The target is an ASCH domain-containing protein from Bacteroidales: MKILYMPLKKEWYEMIERGEKPEEYREESPYWRRRLIECYGAFGWCDVRGFDGRLCGGCSVGPIFKHFDAVCFSYGYTRRRMMFECRRITMGQGRPEWGAPNHETFIIKLGKRI

The starting design is an 89-residue minibinder: NLSRLDSDDDLTYKEFRKINKSIKKHAKALKKYEKRLKRDGRASKKERKLFKKAKKAFKELARANMRGGSLAKLQRLIRRLERLIKKFQ

This is the structural model for those sequences.
């Protein structure tokens, strides 16, 4: 079982737990690209300079996402955890009421609680 | 009940798993075929053209998936790619 581990601020944790927030956001940083994107070299995606969100294997094609079965959220620095199906990962504009910034991010869409 | 997260127009958990597995499988197949075409320069013009078509089809699928494409759209793009990959033999 492949699990994506993500700590959450208490506010967002509680909104997800209550079923009010169906997705989580992460900025497109080198760290999150490595966490979420599968590299297949066949098209030069990992070999293209400026792995910066403009790429596509010669730079008009988006990334291939890694496979995750679940997302495991931690409630701040406590041992409190909850798990959800990793429904889908996309890139786009999230919702400000769910904590999204006003630019494109990775969007981790949640399924059923496990 | 709209509180169920996979009742909207988006892909379900199982649908996305299947799509993502298919994309990964076909990316590996294309990488393998690319290596074969570059070895010793023995690829025919027809084979190189076929690979270029397949590469373009794969890029379209990957982008559609990233941008939140519908199940129907992704399945059509997968079928197109699979037909091209079958011609590698």
């Amino acid at each position: 079982m492949k699990i994506l581990y993500m700590p959450l601020k208490k506010e967002w944790y509680e909104m997800i737990e209550r079923g009010e927030k169906p997705e989580e956001y992460r900025e497109e940083s080198p760290y999150w690209r490595r966490r979420l994107i599968e590299c297949y070299g066949a098209f030069g995606w990992c070999d293209v300079r400026g792995f910066d969100g403009r790429l596509c294997g010669g730079c008009s094609v988006g990334p291939i996402f890694k496979h995750f079965d679940a997302v495991c959220f931690s409630y701040g620095y406590t041992r409190r955890r909850m798990m959800f199906e990793c429904r889908r990962i996309t890139m786009g504009q999230g919702r400000p009421e769910w904590g999204a910034p006003n630019h494109e991010t990775f969007i981790i869409k949640l399924g059923k609680r496990i | 009940n709209l509180s169920r997260l996979d009742s909207d127009d988006d892909l379900t958990y199982k649908e996305f798993r299947k799509i993502n597995k298919s994309i990964k499988k076909h990316a590996k197949a294309l990488k393998k075929y690319e290596k074969r075409l570059k070895r010793d320069g023995r690829a025919s013009k027809k084979e190189r053209k076929l690979f270029k078509k397949a590469k373009k089809a794969f890029k379209e699928l990957a982008r559609a998936n990233m941008r939140g494409g519908s199940l129907a759209k992704l399945q059509r793009l997968i079928r197109r790619l699979e037909r091209l990959i079958k011609k590698f033999q």

The site centers on a target strand running from E85 to M91 and a loop running from V61 to D69, with F43 and W45 on another loop. An acidic binder loop meets the target's positively charged R87, R88 and K109, while binder helices 2 and 3 cover most of the rest. Every complex here is modeled, and every binding outcome is predicted from those models rather than measured. Each design edits the best one so far, called the parent.

## Design 1: K21Y

K21, on the binder's helix 2, makes no lasting contact with the target. With K21Y, the complex is predicted to be about as stable as before. The tyrosine finds no steady partner either, which probably explains why the edit matters so little. It is not kept.

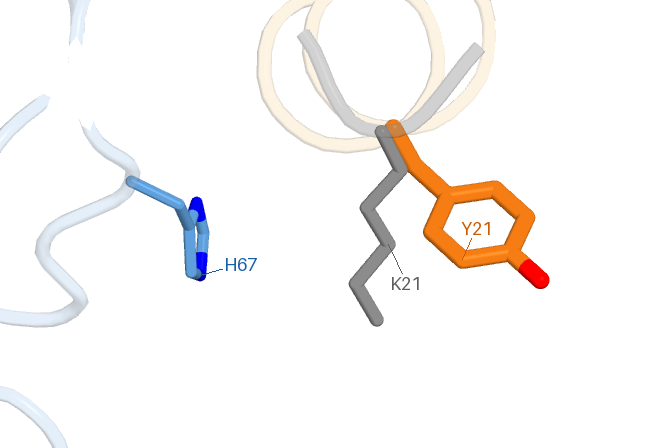
K21Y near target H67, with the old side chain in gray, the new one in orange and the target in blue. Only one of the repeated predictions is pictured each time, with dashes for its possible hydrogen bonds; the text goes by what most predictions agree on, which may be fewer bonds.

## Design 2: K59R

Binder K59, on helix 3, rests against target V61. For K59R, the binding prediction is essentially unchanged, so the parent stays. Arginine preserves the positive charge and only grazes target S60 and V61, apparently adding nothing useful.

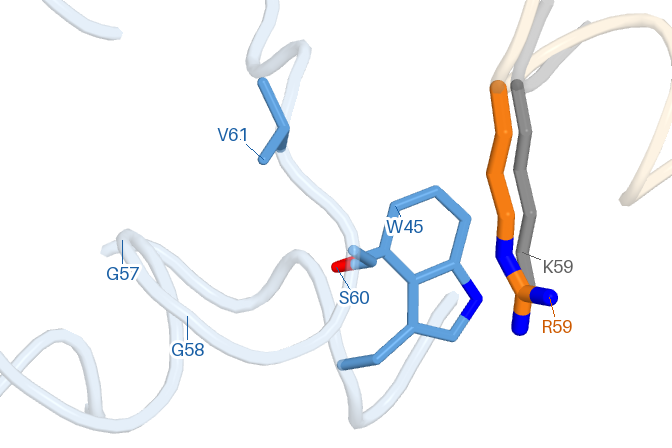
K59R beside target S60 and V61.

## Design 3: R17D

On helix 2, R17 lies against target H67. The R17D variant is predicted to perform worse than the parent and is dropped. Aspartate hydrogen-bonds to H67, but binder D8 and D10 lose interactions with target R87 and R88. A negative charge near target D69 may be unwelcome enough to unsettle the binder's acidic loop.

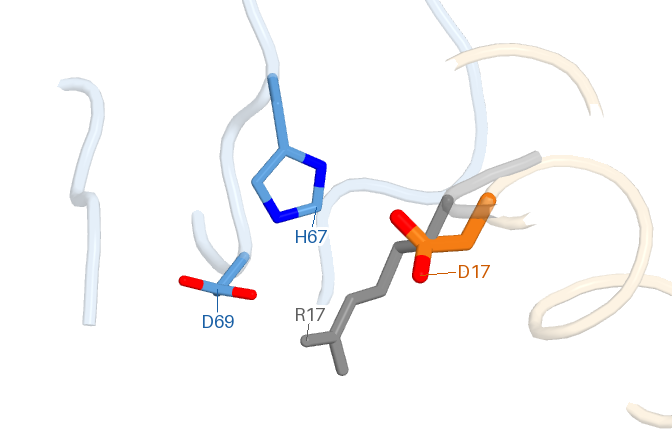
R17D with target H67 and D69.

## Design 4: L30R

Farther along helix 2, L30 packs against target F43. If the binder takes on L30R, the complex is expected to be far less stable, so leucine stays. The model settles on no reliable binding arrangement, leaving no new contacts to inspect. Plausibly, a long, charged side chain is a poor match for this aromatic patch.

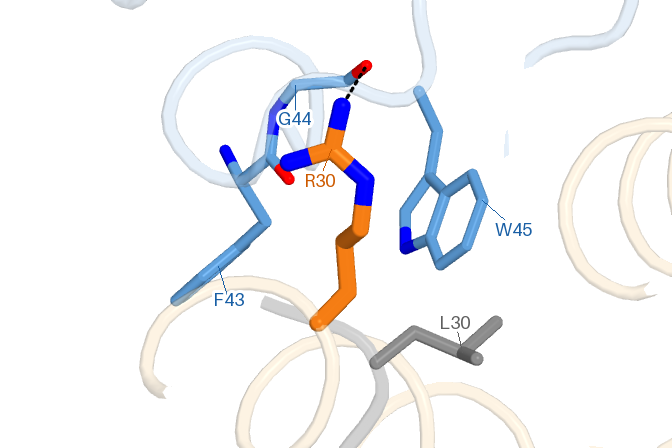
L30R with target F43, G44 and W45.

## Design 5: I23Q

Binder I23, also on helix 2, sits against target I64. The call for I23Q is improved predicted binding, and this design becomes the parent. Glutamine still packs against I64 and adds a hydrogen bond to the backbone of target P63, while binder N65 gains one to target R88. The likely advantage is that glutamine's carbon stem preserves packing while its amide reaches a backbone group that isoleucine cannot bond with.

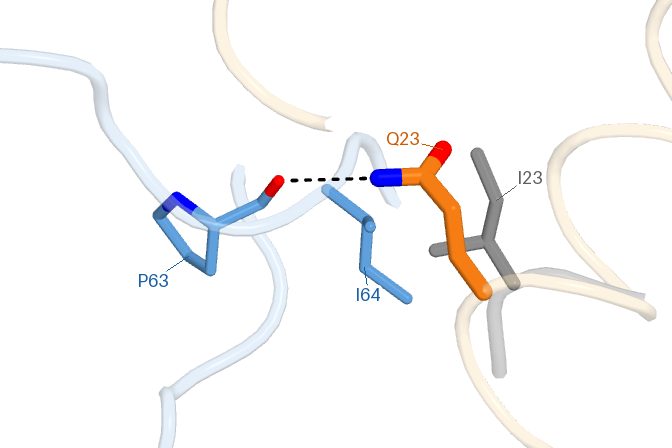
I23Q next to target P63 and I64.

## Design 6: L11F and E34Q

In the binder's acidic loop, L11 makes a backbone hydrogen bond to target R87 and leans on R88. E34, on helix 2, just brushes target F43 and G44. The variant with L11F and E34Q is predicted to do worse than the parent, and neither edit is kept.

The binder shifts. Q34 meets target W45, but F11 hardly reaches R87, and binder D8 and D10 lose their salt bridges to R87 and R88. The disturbed loop makes L11F the likelier culprit, though the edits are not separated here.

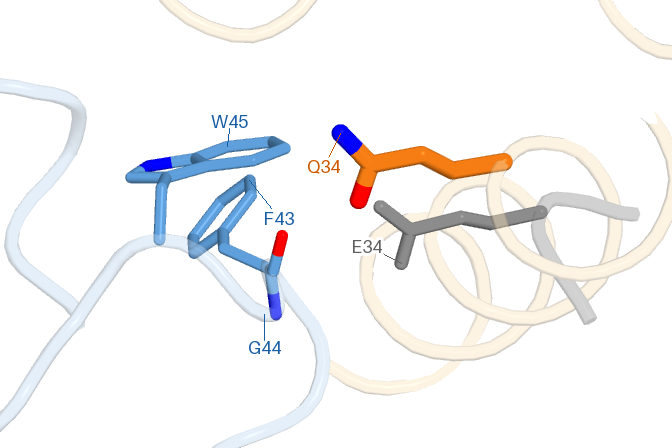
E34Q with target F43, G44 and W45.

## Design 7: R17H

In the current parent, R17 packs against target H67, hydrogen-bonds to it and forms a salt bridge with target D69. Given R17H, the modeled complex is about as stable as before, and arginine stays. Histidine keeps both interactions with H67, suggesting that the salt bridge is dispensable even though an acidic residue here fares poorly.

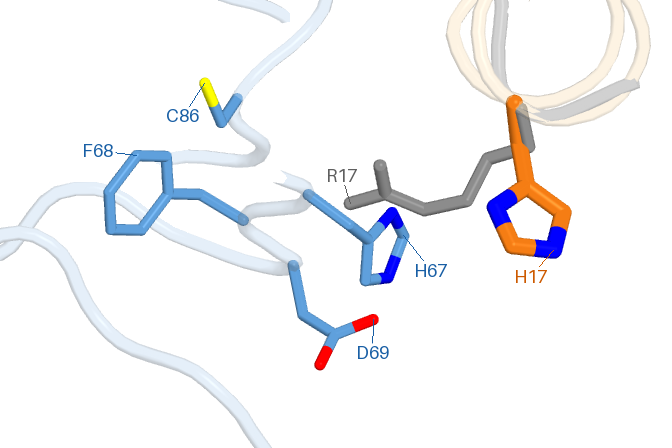
R17H among target H67, F68, D69 and C86.

## Design 8: L11Y

This time L11, the loop residue touching target R87 and R88, is edited alone. For L11Y, predicted binding is much weaker, and the edit is discarded. Tyrosine holds no steady contact, and binder D8 and D10 again lose bonds to the two arginines. Binder D9 picks up a salt bridge with R87, but D10 ends up near the like-charged target E85. As with phenylalanine, a bulky ring seems to push the loop out of register.

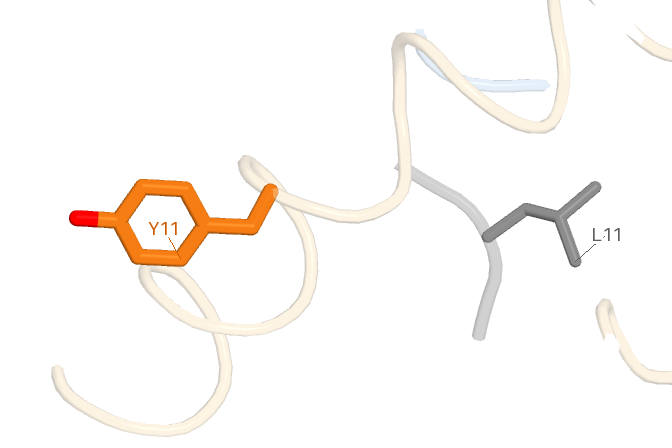
L11Y, with the old binder overlaid on the new pose and no target residue close enough to draw.

## Design 9: D8W

In the same loop, D8 forms a salt bridge with target R87. The D8W variant performs far worse than the parent in the prediction and is set aside. Tryptophan lies against R87 and R88, while binder D10 loses its backbone hydrogen bond to R87 and its salt bridges with target R88 and K109. The new packing probably comes at the price of displacing D10.

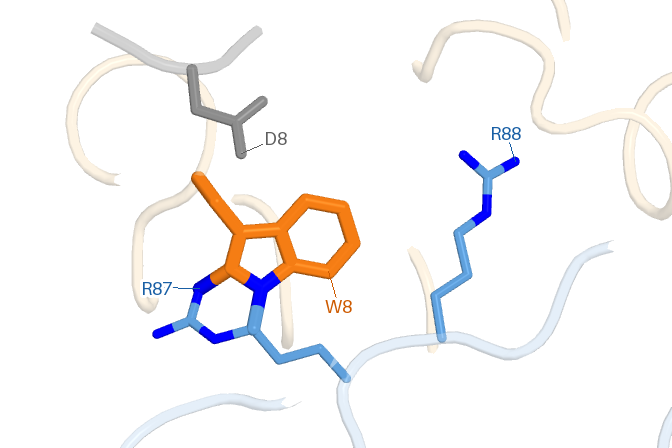
D8W by target R87 and R88, with the old binder overlaid on the new pose.

## Design 10: D8Q and E34Y

Binder D8 pairs with target R87, and E34 skims target F43 and G44. With both D8Q and E34Y, the complex is expected to be roughly as stable as before, so the parent stands.

Q8 has no steady partner, and Y34 rests on target W45. Binder D10 trades its backbone hydrogen bond to R87 for a salt bridge. The edits could offset each other, but D10 may simply cover for D8, which would make tryptophan's bulk the main problem in D8W.

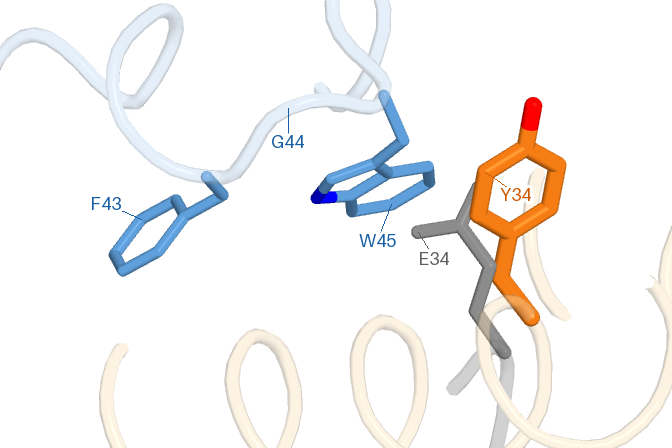
E34Y with target F43, G44 and W45.

## Design 11: K31L

K31, on helix 2, lightly touches target G41 and A42. The binding prediction for K31L is about level with the parent, and the edit is not carried forward. Leucine makes no lasting contact, so its hydrophobic surface apparently goes unused.

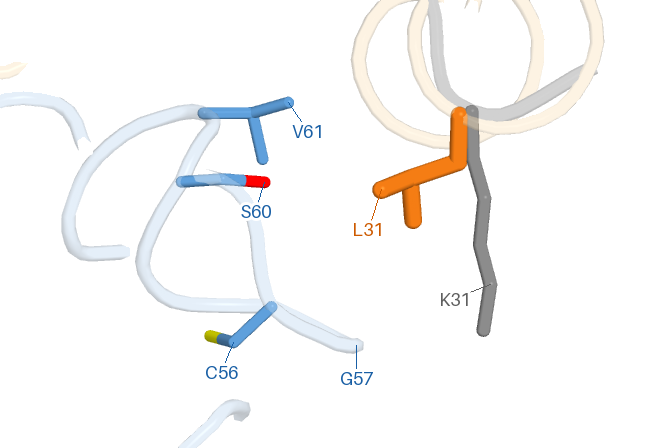
K31L with target C56, G57, S60 and V61, the old binder overlaid on the new pose.

## Design 12: Y13A

Near the start of helix 2, Y13 hydrogen-bonds to target D69 and packs against D69 and E85. The Y13A variant is predicted to outperform the parent and replaces it. Alanine sits against target E85 and R87. The contacts alone do not explain the gain, since a hydrogen bond is lost, but a small side chain may let the helix settle more comfortably on the strand.

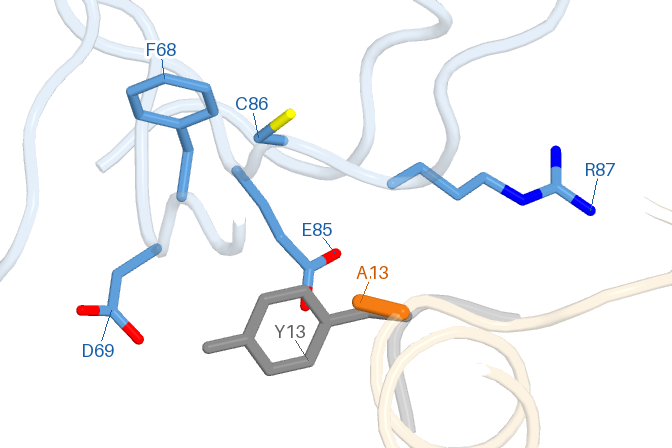
Y13A with target D69, E85 and R87.

## Design 13: R63W

Binder R63, on helix 3, has no regular partner on the target. Once it becomes tryptophan, the computed complex is about as stable as before, so R63W is not kept. The ring packs against target W45, V48 and R49, and the binder shifts position. That movement may cancel whatever the added packing offers.

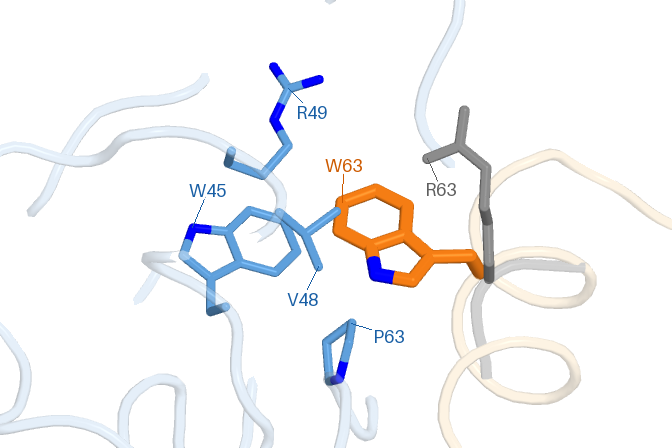
R63W among target W45, V48, R49 and P63.

## Design 14: E34R

Binder E34 now makes only glancing contact with target F43 and W45. For E34R, predicted binding is effectively unchanged, as is the parent. Arginine merely grazes W45. Tolerance of a full charge reversal suggests that this position lies at the margin of the interface.

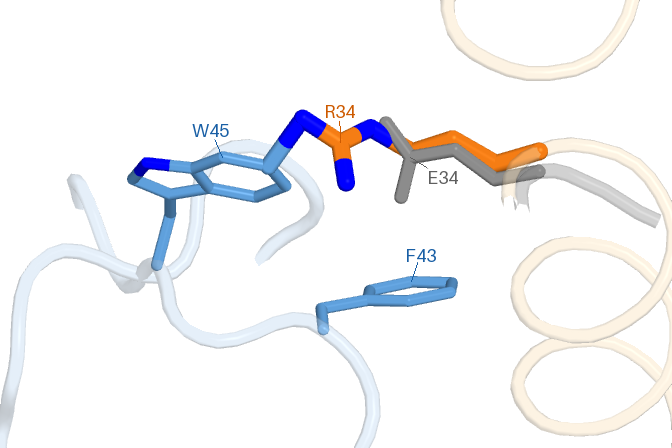
E34R near target F43 and W45.

## Design 15: E34D

E34D shortens the same glutamate, which brushes target F43 and W45, while keeping its charge. This variant is predicted to perform on par with the parent and is not adopted. Aspartate makes no steady contact, again implying that this side chain contributes little.

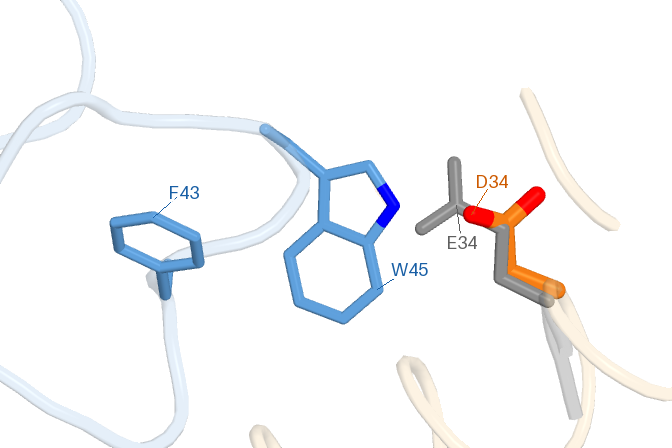
E34D near target F43 and W45.

## Design 16: N20L and K31G

On the parent's helix 2, N20 lies against target I64, and K31 against target A42 and F43. With N20L and K31G together, the complex is predicted to be more stable, and both edits are kept.

L20 packs against target F65 and H67, while G31 just reaches W45. Binder D10 gains a salt bridge with target R87, and binder K28 settles onto F43. Leucine plausibly suits its aromatic neighbors, and glycine may make room for the target's loop, but neither edit can be credited alone.

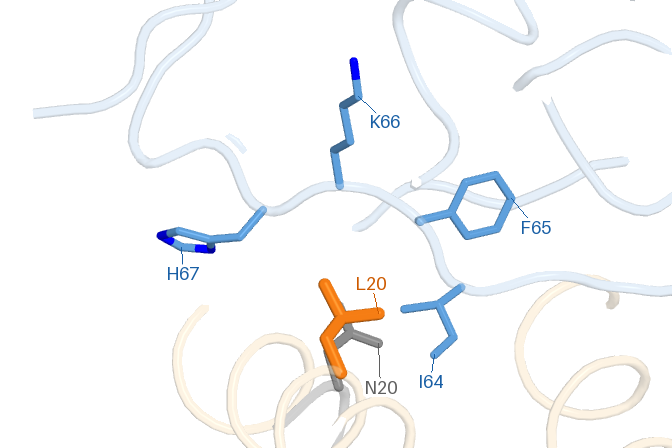
N20L alongside target I64, F65, K66 and H67.

## Design 17: L11P and N65I

Binder L11 contacts target R87 and R88, while N65, on helix 3, hydrogen-bonds to R88 through both backbone and side chain. For L11P with N65I, the prediction is weaker binding, so the parent remains.

Proline keeps leucine's contacts, but I65 gives up the bonds to R88 and lies against target F65. The binder shifts, its D10 loses target K109, and its F16 comes away from target F65 and I89. The lost hydrogen bonds, a stiffer loop or both could be responsible.

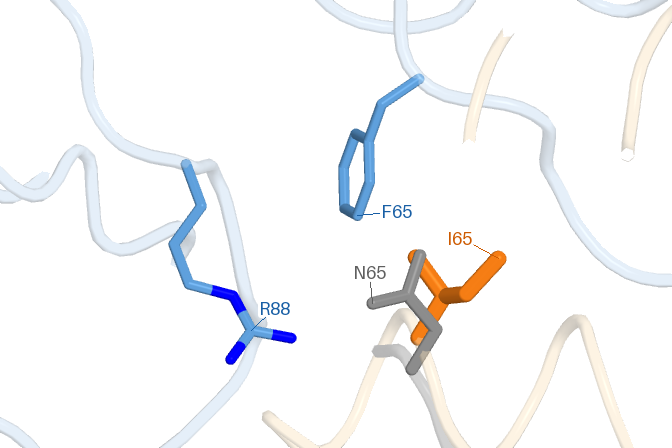
N65I with target F65 and R88.

## What the target wants

The best design is design 16, which carries Y13A, N20L, I23Q and K31G: NLSRLDSDDDLTAKEFRKILKSQKKHAKALGKYEKRLKRDGRASKKERKLFKKAKKAFKELARANMRGGSLAKLQRLIRRLERLIKKFQ

It is predicted to bind far better than the starting design, and its interface is modeled with confidence.

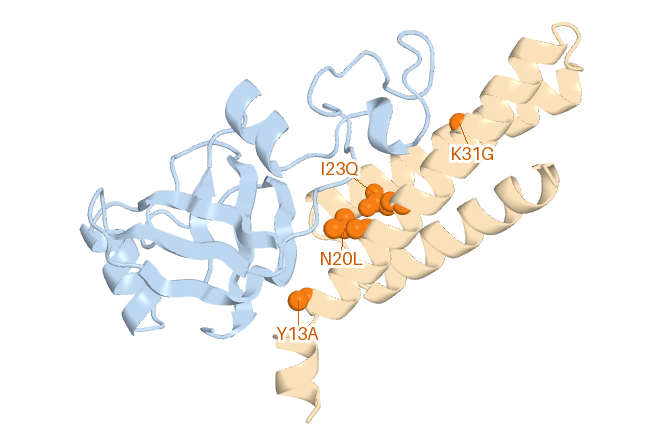
The final complex, with the target in pale blue, the binder in pale orange and side chains that differ from the start as orange spheres.

The predictions favor an acidic binder loop seated on target R87, R88 and K109, with D10 supplying the salt bridges and leucine at position 11. On helix 3, the favored design keeps a polar N65 bonded to target R88, a hydrophobic M66 on target F65 and M91, and R67 paired with target E104.

Along helix 2, they favor a small residue at 13, arginine or histidine at 17 for target H67, and glutamine at 23 beside target I64. Hydrophobic F16 and L20 cover target F65, although L20 is tested only together with G31, and L30 meets the target's aromatic loop at F43 and W45.

The edits to avoid are aromatic rings at binder position 11, tryptophan at 8, aspartate at 17, arginine at 30, and L11P combined with N65I. Those tried at 21, 34, 59 and 63 bring no predicted gain. Above all, extra packing appears to be a poor trade when it pulls D10 away from the target's positive charges.